Designing a minibinder against an Hpt domain

The site on this Hpt domain-containing protein from Slackia poses a problem of mixed chemistry. Its largely helical surface sets phenylalanines and methionines beside threonines, a histidine and several charged side chains. A binder has to cover the greasy groups without leaving polar ones buried and unpartnered.

Target sequence: MANIKEALAGVADYDAAVERFMGSEAMYVRFLGKFVNDESYGKLVAAMDAGDAKSAFEAAHTLKGTSATLELTDVARATGPVVESLRAGDVEVARTVFPPLKSAYDQAMEVLRAL

Starting binder, 94 residues: DPELRRELKFWFRGLEALIKRMGAEEEFEDALENVRASARDEGGSPDFLLLRALRLFQRLKRYVEGSDGEDKRMFERIERRGKEVFRKYMREED

The predicted pose of the binder on its target:
Amino acid sequence: MANIKEALAGVADYDAAVERFMGSEAMYVRFLGKFVNDESYGKLVAAMDAGDAKSAFEAAHTLKGTSATLELTDVARATGPVVESLRAGDVEVARTVFPPLKSAYDQAMEVLRAL
Amino acid sequence: DPELRRELKFWFRGLEALIKRMGAEEEFEDALENVRASARDEGGSPDFLLLRALRLFQRLKRYVEGSDGEDKRMFERIERRGKEVFRKYMREED
Repeated sequence: MANIKEALAGVADYDAAVERFMGSEAMYVRFLGKFVNDESYGKLVAAMDAGDAKSAFEAAHTLKGTSATLELTDVARATGPVVESLRAGDVEVARTVFPPLKSAYDQAMEVLRAL
Repeated sequence: DPELRRELKFWFRGLEALIKRMGAEEEFEDALENVRASARDEGGSPDFLLLRALRLFQRLKRYVEGSDGEDKRMFERIERRGKEVFRKYMREED
């Protein structure tokens, strides 16, 4: 299946994801669609703007888990420093390490919405 | 969908039983608890339960990779059951 795999090149590890979904590309694509509608990223941004480290941590932790399971590798990797800063309660540090996550998320979302 | 959540819980219990049979509970403790927390959230979406169980499944698959005998046969039965649950999931989402 060339068009989905090629469309995701650079934002997702397609082969690892499909293997995780027991060989089901259809299931993987369906959950990618659910990720497009997931509120975790928006909740993270809102909580960081409000200085609410606890809410921001919960959102970032969820985003990291879901992106990792869907093999959105740049998003998962970039979320890590944000999660760790927020675990420590350091919203200001989280804001400074957030731009790579925004970039990875925006890139992934552009690709996922075009599917 | 309560029926889909029940199917996922049964599938998870198969994974849990194999881990216990292998004596590997300590190695999988965090992953097991993550799935249990999702399973206890009866009002929650089955999507989170499924995603967490898939992560547990993938770790267990790697853990039994290269195994012979009953552990591998048990894992293969669990995998077949998972594919049936996924088929039902896709049908209900159509």

All structures and binding effects described here come from computer prediction, and none from laboratory measurement. The starting binder meets the target through its helices 3 and 4. Each mutant is made from, and compared with, the parent sequence, meaning the best design up to that point. Substitutions are always in the binder.

1. Is the mutant with E to N at position 79 and F to Y at position 86 a poorer binder than the parent sequence? Prediction: yes, far poorer. In the parent, these helix 4 residues lie by target M22, with E79 grazing it and F86 resting on both M22 and M27. The mutant yields no reliable bound structure. A hydroxyl may be unwelcome among the methionines, but the two substitutions cannot be separated here. Neither is kept.

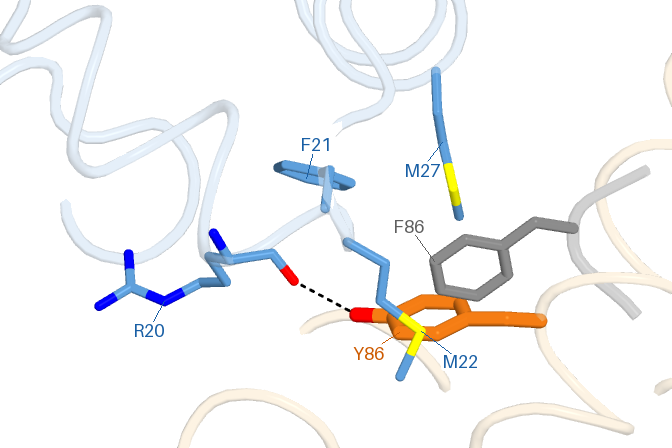
F to Y at position 86 near target F21, M22 and M27, with the old side chain gray, the new one orange and target residues blue. Only one of the repeated predictions is pictured each time, with dashes for its possible hydrogen bonds; the text counts only contacts that most of the models share.

2. Is the effect of F to M at position 86 on affinity positive, negative or null? Prediction: positive. Methionine keeps the contacts with target M22 and M27 and also reaches F21, although binder L54 leaves target R20. A slim, flexible side chain probably fits this nonpolar patch better than a rigid ring. This mutant becomes the parent sequence.

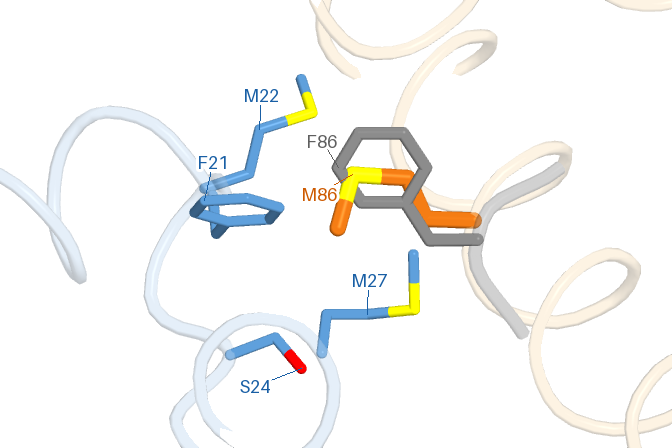
F to M at position 86, with target F21, M22, S24 and M27.

3. Is it favourable or unfavourable for binding to combine D to E at position 47, R to L at position 55 and E to K at position 93? Prediction: unfavourable. Binder E47 preserves the salt bridge to target K34, while L55 shifts from target T69 to R20. Binder K93 replaces another salt bridge to K34 with a nearby like charge, and M86 loses target F21. Repulsion is a plausible cause, though it is not isolated. The parent stays.

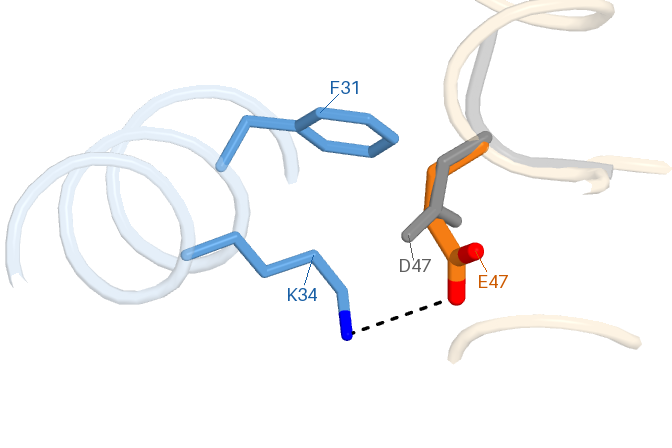
D to E at position 47, with target F31 and K34.

4. Does the mutant with R to Q at position 52, F to Q at position 57 and Q to S at position 58 bind more poorly than the parent? Prediction: no, it binds better. These helix 3 residues make modest contacts. Q52 newly brushes target G65 and T69, Q57 largely lets go of target M22, and S58 stays against target R20 without the former hydrogen bond. Nearby, binder L50 gains target M27, and L51 gains target T66 and a backbone hydrogen bond to T69. The helix may be seating better. All three substitutions carry forward.

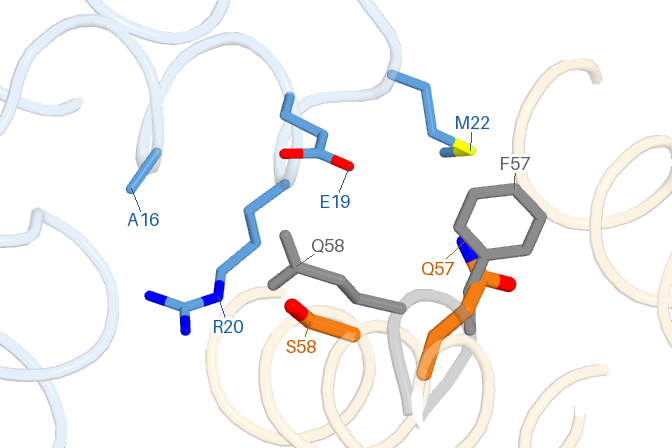
Q to S at position 58 and F to Q at position 57, near target R20 and M22.

5. Is the effect of M to Y at position 86 positive, negative or null? Prediction: strongly negative. Tyrosine retains methionine's partners, adds target S24 and hydrogen-bonds to the backbone of target F21. However, binder L50, L54 and E79 lose their contacts with target M27, R20 and M22, respectively. The bulky, polar-tipped ring seems to displace its neighbours, at a cost the new bond does not repay. M86 stays.

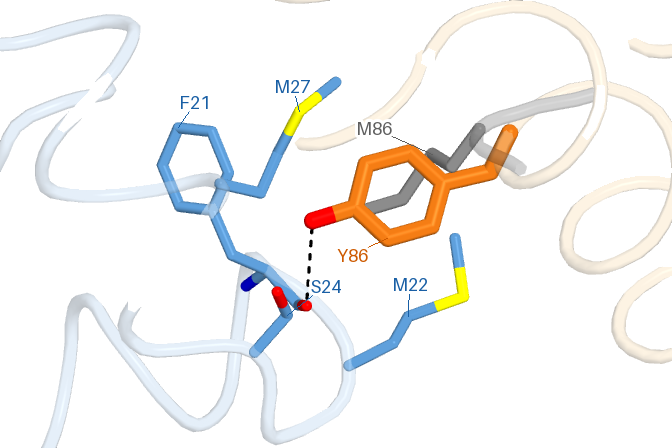
M to Y at position 86, with target F21, M22, S24 and M27.

6. Are S to A at position 58, E to A at position 79 and K to E at position 83 together favourable or unfavourable? Prediction: very unfavourable. Binder A58 still touches target R20, and E83 touches target M22 as the lysine does. A79 loosens on M22, while binder W11 regains it. These small shifts do not explain so large a drop. The parent is retained.

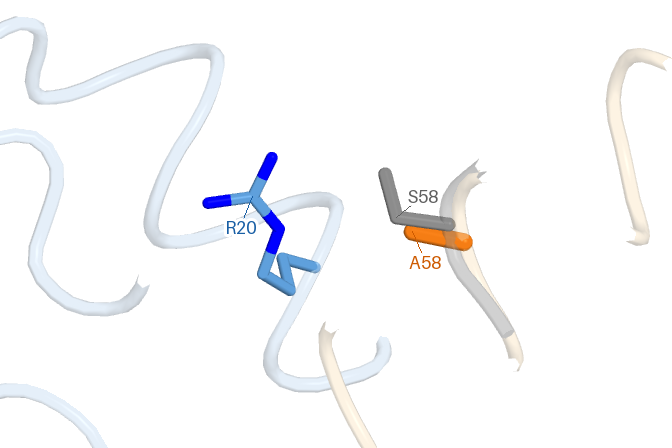
S to A at position 58, beside target R20.

7. Is the mutant with N to T at position 34, F to S at position 48 and M to Y at position 86 a poorer binder? Prediction: yes, much poorer. Binder N34, on helix 2, hydrogen-bonds to target H61, and F48, on helix 3, covers target T62 and T66. Neither replacement holds a steady contact. Y86 trades target F21 for S24, and binder L51 loses its hold on target T66 and its hydrogen bond to T69. Since Y86 alone is damaging, the cost of the other two is unknown. None is kept.

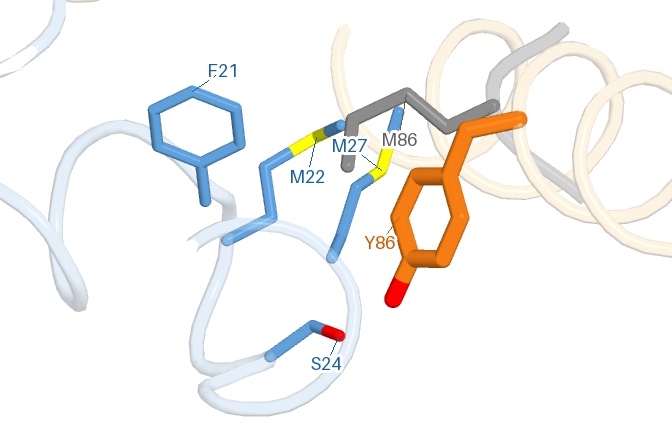
M to Y at position 86 in the triple mutant, with target F21, M22, S24 and M27.

8. What is the sign of the effect of D to N at position 47, L to F at position 51 and S to T at position 58? Prediction: negative, by a wide margin. Uncharged N47 gives up the salt bridge to target K34. F51 keeps leucine's partners, target F21, F31, T66 and T69, and adds L70, but loses the backbone hydrogen bond to T69. Binder T58 gains a hydrogen bond to target R20. Crowding at the central position 51 is one possible cause, and the lost charge another. The parent stands.

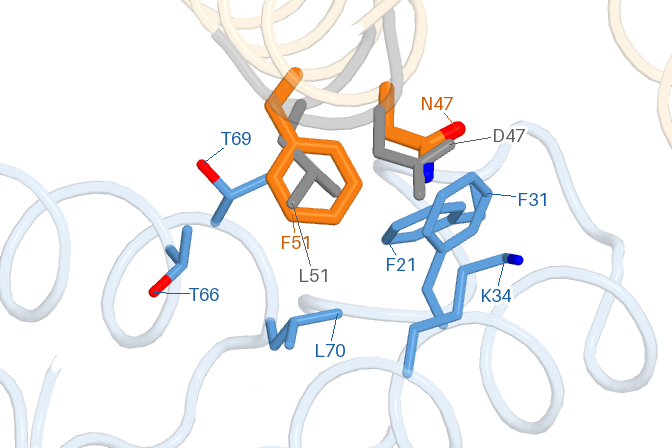
L to F at position 51 and D to N at position 47, with target F21, F31, K34, T66, T69 and L70.

9. State whether V to A at position 35 with F to Y at position 48 is favourable or unfavourable. Prediction: favourable. Position 35 has no steady target contact in either form. Y48 keeps a ring on target T62 and T66 and extends a hydrogen bond to D38, in a target loop, so this hydroxyl has a good polar partner. Binder E33 also engages target H61 and forms a salt bridge with R87. Tyrosine is the likelier contributor, but the pair is tested only together. Both enter the parent sequence.

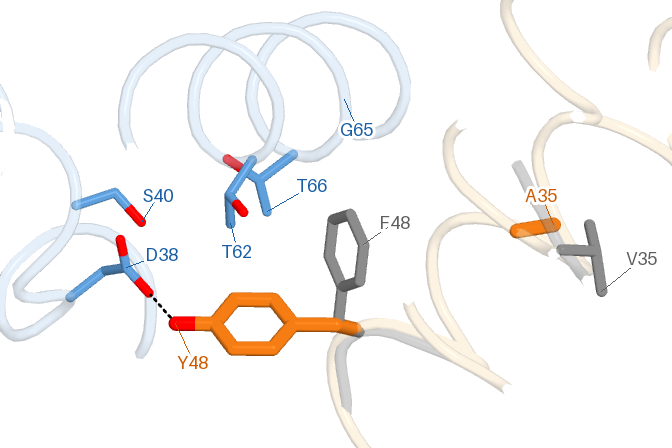
F to Y at position 48 and V to A at position 35, with target D38, T62 and T66.

10. Is the mutant with L to F at position 50, Q to Y at position 52 and M to A at position 90 a poorer binder than the parent? Prediction: no, a better one. F50 spans target M27 and F31, where leucine reaches only F31. Y52 lies on target G65, without glutamine's hydrogen bond to that backbone; glycine leaves an open surface that may suit a flat ring. A90 mostly withdraws from target M27 and R30, while binder Y89 gains a backbone hydrogen bond to R30. The three share the credit and carry forward.

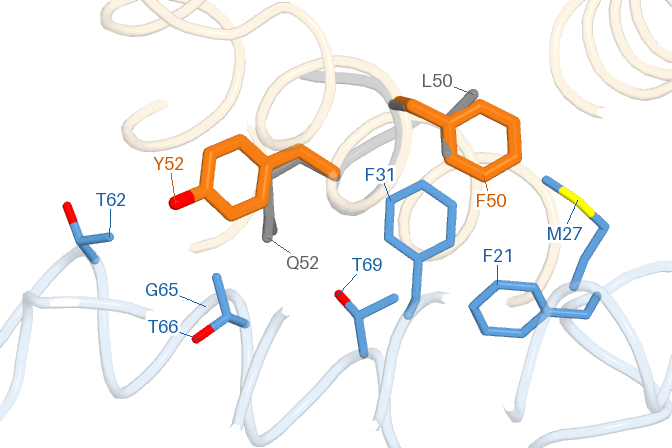
Q to Y at position 52 and L to F at position 50, with target M27, F31 and G65.

11. Is the combined effect of N to Y at position 34, D to S at position 47 and E to H at position 93 positive, negative or null? Prediction: essentially null. Y34 hydrogen-bonds to the backbone of target H61 and G65, while binder E33 loses target H61 and R87. S47 and H93 abandon the salt bridges to target K34, although H93 makes a backbone hydrogen bond to target R30. Either those bridges matter little or the new contacts offset them. The parent stays.

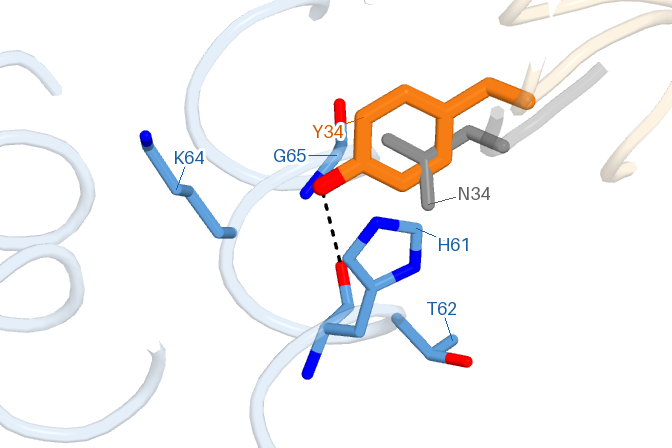
N to Y at position 34, with target H61, T62, K64 and G65.

12. Are N to Y at position 34, G to R at position 43 and L to V at position 49 favourable or unfavourable as a set? Prediction: neither; they look neutral. Positions 43, in a loop, and 49, on helix 3, make no lasting target contact before or after. Y34 again reaches target G65, while binder E33 loses its polar bonds to target H61 and R87. Gains and losses appear to balance, and nothing is carried forward.

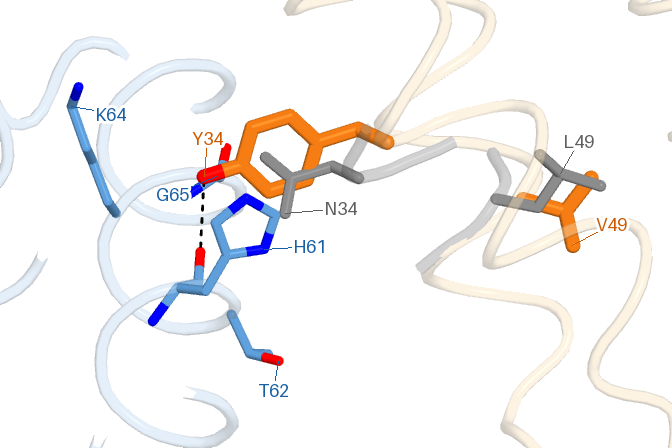
N to Y at position 34 and L to V at position 49, with target H61 and G65.

13. Does N to Y at position 34 alone make a poorer binder than the parent? Prediction: no, an equivalent one. Asparagine hydrogen-bonds to both the side chain and backbone of target H61. Tyrosine keeps the backbone bond and exchanges the other for one to the backbone of target G65. Binder E33 and L51 lose hydrogen bonds to target H61 and T69. The larger residue seems to redistribute contacts without net benefit, so N34 stays.

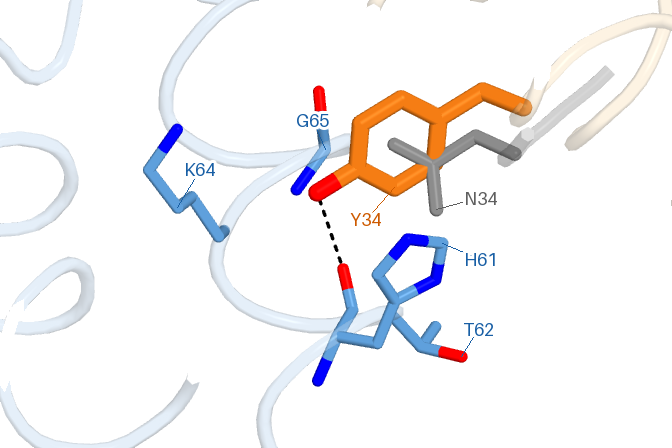
The single substitution N to Y at position 34, with target H61 and G65.

14. Is the effect of R to K at position 55 positive, negative or null? Prediction: null, or close to it. Both side chains lie against target A68 and T69, suggesting that this contact does not need arginine's guanidinium group. Elsewhere, binder D30 takes over from E33 in hydrogen-bonding to target H61. R55 is retained.

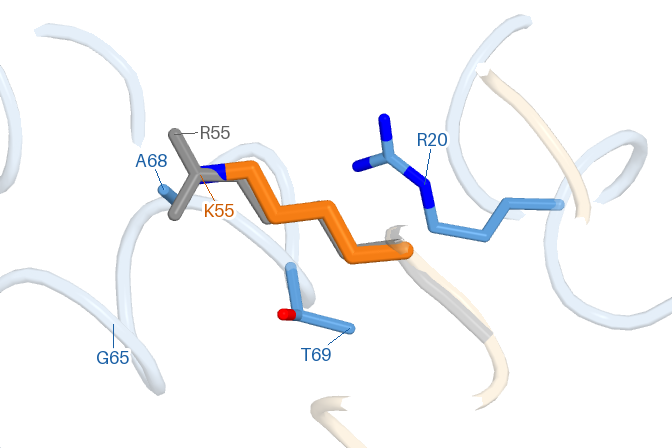
R to K at position 55, with target A68 and T69.

15. State whether F to E at position 50 with Y to I at position 52 is favourable or unfavourable. Prediction: strongly unfavourable. E50 keeps target F31 but loses M27, and I52 leaves target G65. The binder shifts on the target, and its E33 parts from target H61 and R87. Placing a carboxylate against a nonpolar patch is probably costly, though the lost ring at 52 may also matter. The parent is kept.

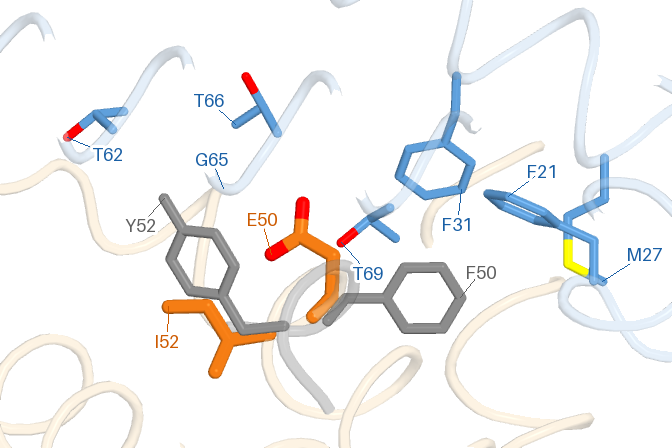
F to E at position 50 and Y to I at position 52, with target M27, F31 and G65.

16. Is the mutant with N to Y at position 34 and S to G at position 67 a poorer binder? Prediction: no, about equivalent. Y34 touches target H61 and G65, hydrogen-bonding only to the H61 backbone. Position 67, in a loop, has no stable target contact either way. Binder L51 loses target F21 and its hydrogen bond to T69 without evident penalty, so those contacts alone are a weak guide. The parent stays.

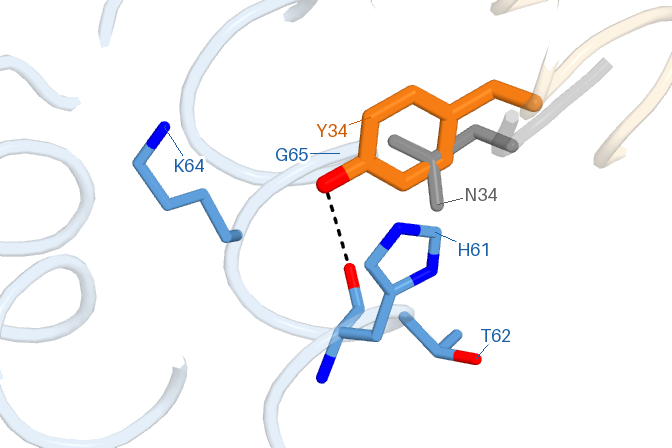
N to Y at position 34 in the double mutant, with target H61 and G65.

17. Do F to W at position 50, Y to I at position 89 and E to Q at position 93 have a positive, negative or null effect? Prediction: roughly null. W50 and I89 both cover target M27 and F31, like the residues they replace, and I89 keeps the backbone hydrogen bond to target R30. Q93 loses the salt bridge to target K34 and only skims R30. The patch appears to accept various large hydrophobic shapes. None of these is adopted.

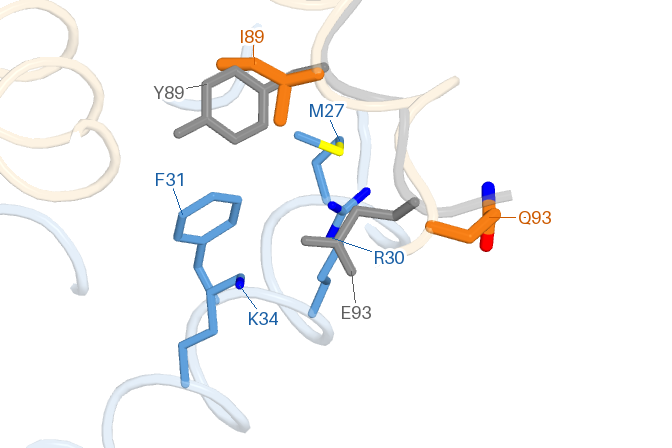
Y to I at position 89 and E to Q at position 93, with target M27, R30, F31 and K34.

18. Is E to Q at position 93 alone favourable or unfavourable? Prediction: neither; it looks neutral. Glutamine stays against target R30 but forms no salt bridge with K34. That bridge, near the binder's C-terminus, evidently adds little, perhaps because water competes for both charges. E93 stays.

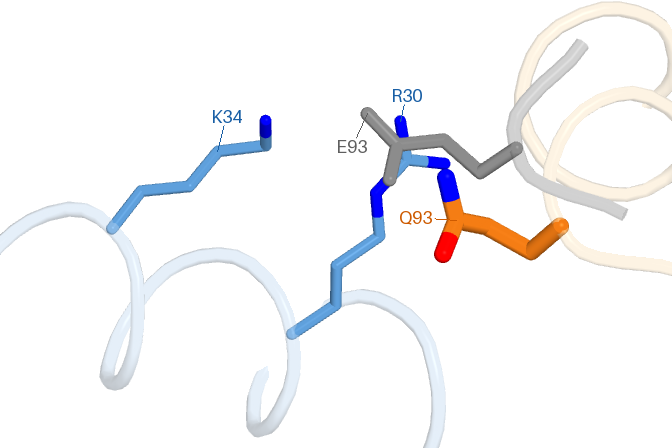
E to Q at position 93, with target R30 and K34.

The best design overall is mutant 10, which accumulates the substitutions of mutants 2, 4, 9 and 10. It is predicted to bind far better than the starting binder, with a confidently modelled interface.

Final sequence: DPELRRELKFWFRGLEALIKRMGAEEEFEDALENARASARDEGGSPDYLFLYALRLQSRLKRYVEGSDGEDKRMFERIERRGKEVMRKYAREED

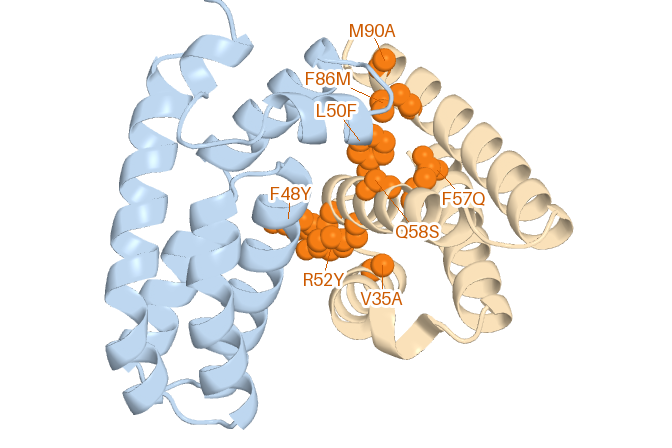
The final complex, with the target pale blue, the binder pale orange and side chains that differ from the start as orange spheres.

The predictions favour a hydrophobic core from binder positions 50, 51, 54, 86 and 89 laid over target F21, M22, M27 and F31. The clearest preference is at 86, where flexible methionine beats both phenylalanine and tyrosine. Leucine is retained at 51 and 54, while 50 and 89 suit large nonpolar side chains, with some freedom of shape.

Around that core, the favoured designs put tyrosine at 48, where it covers target T62 and T66 and bonds to D38, and tyrosine at 52, over target G65. They have serine at 58 beside target R20, and accept arginine or lysine at 55 and asparagine or tyrosine at 34. The acid at 47 pairs with target K34, but the one at 93 can give way to glutamine.

Above all, the predictions argue against tyrosine at 86. Glutamate at 50, phenylalanine at 51 and lysine at 93 also merit caution, though each appears only alongside other substitutions.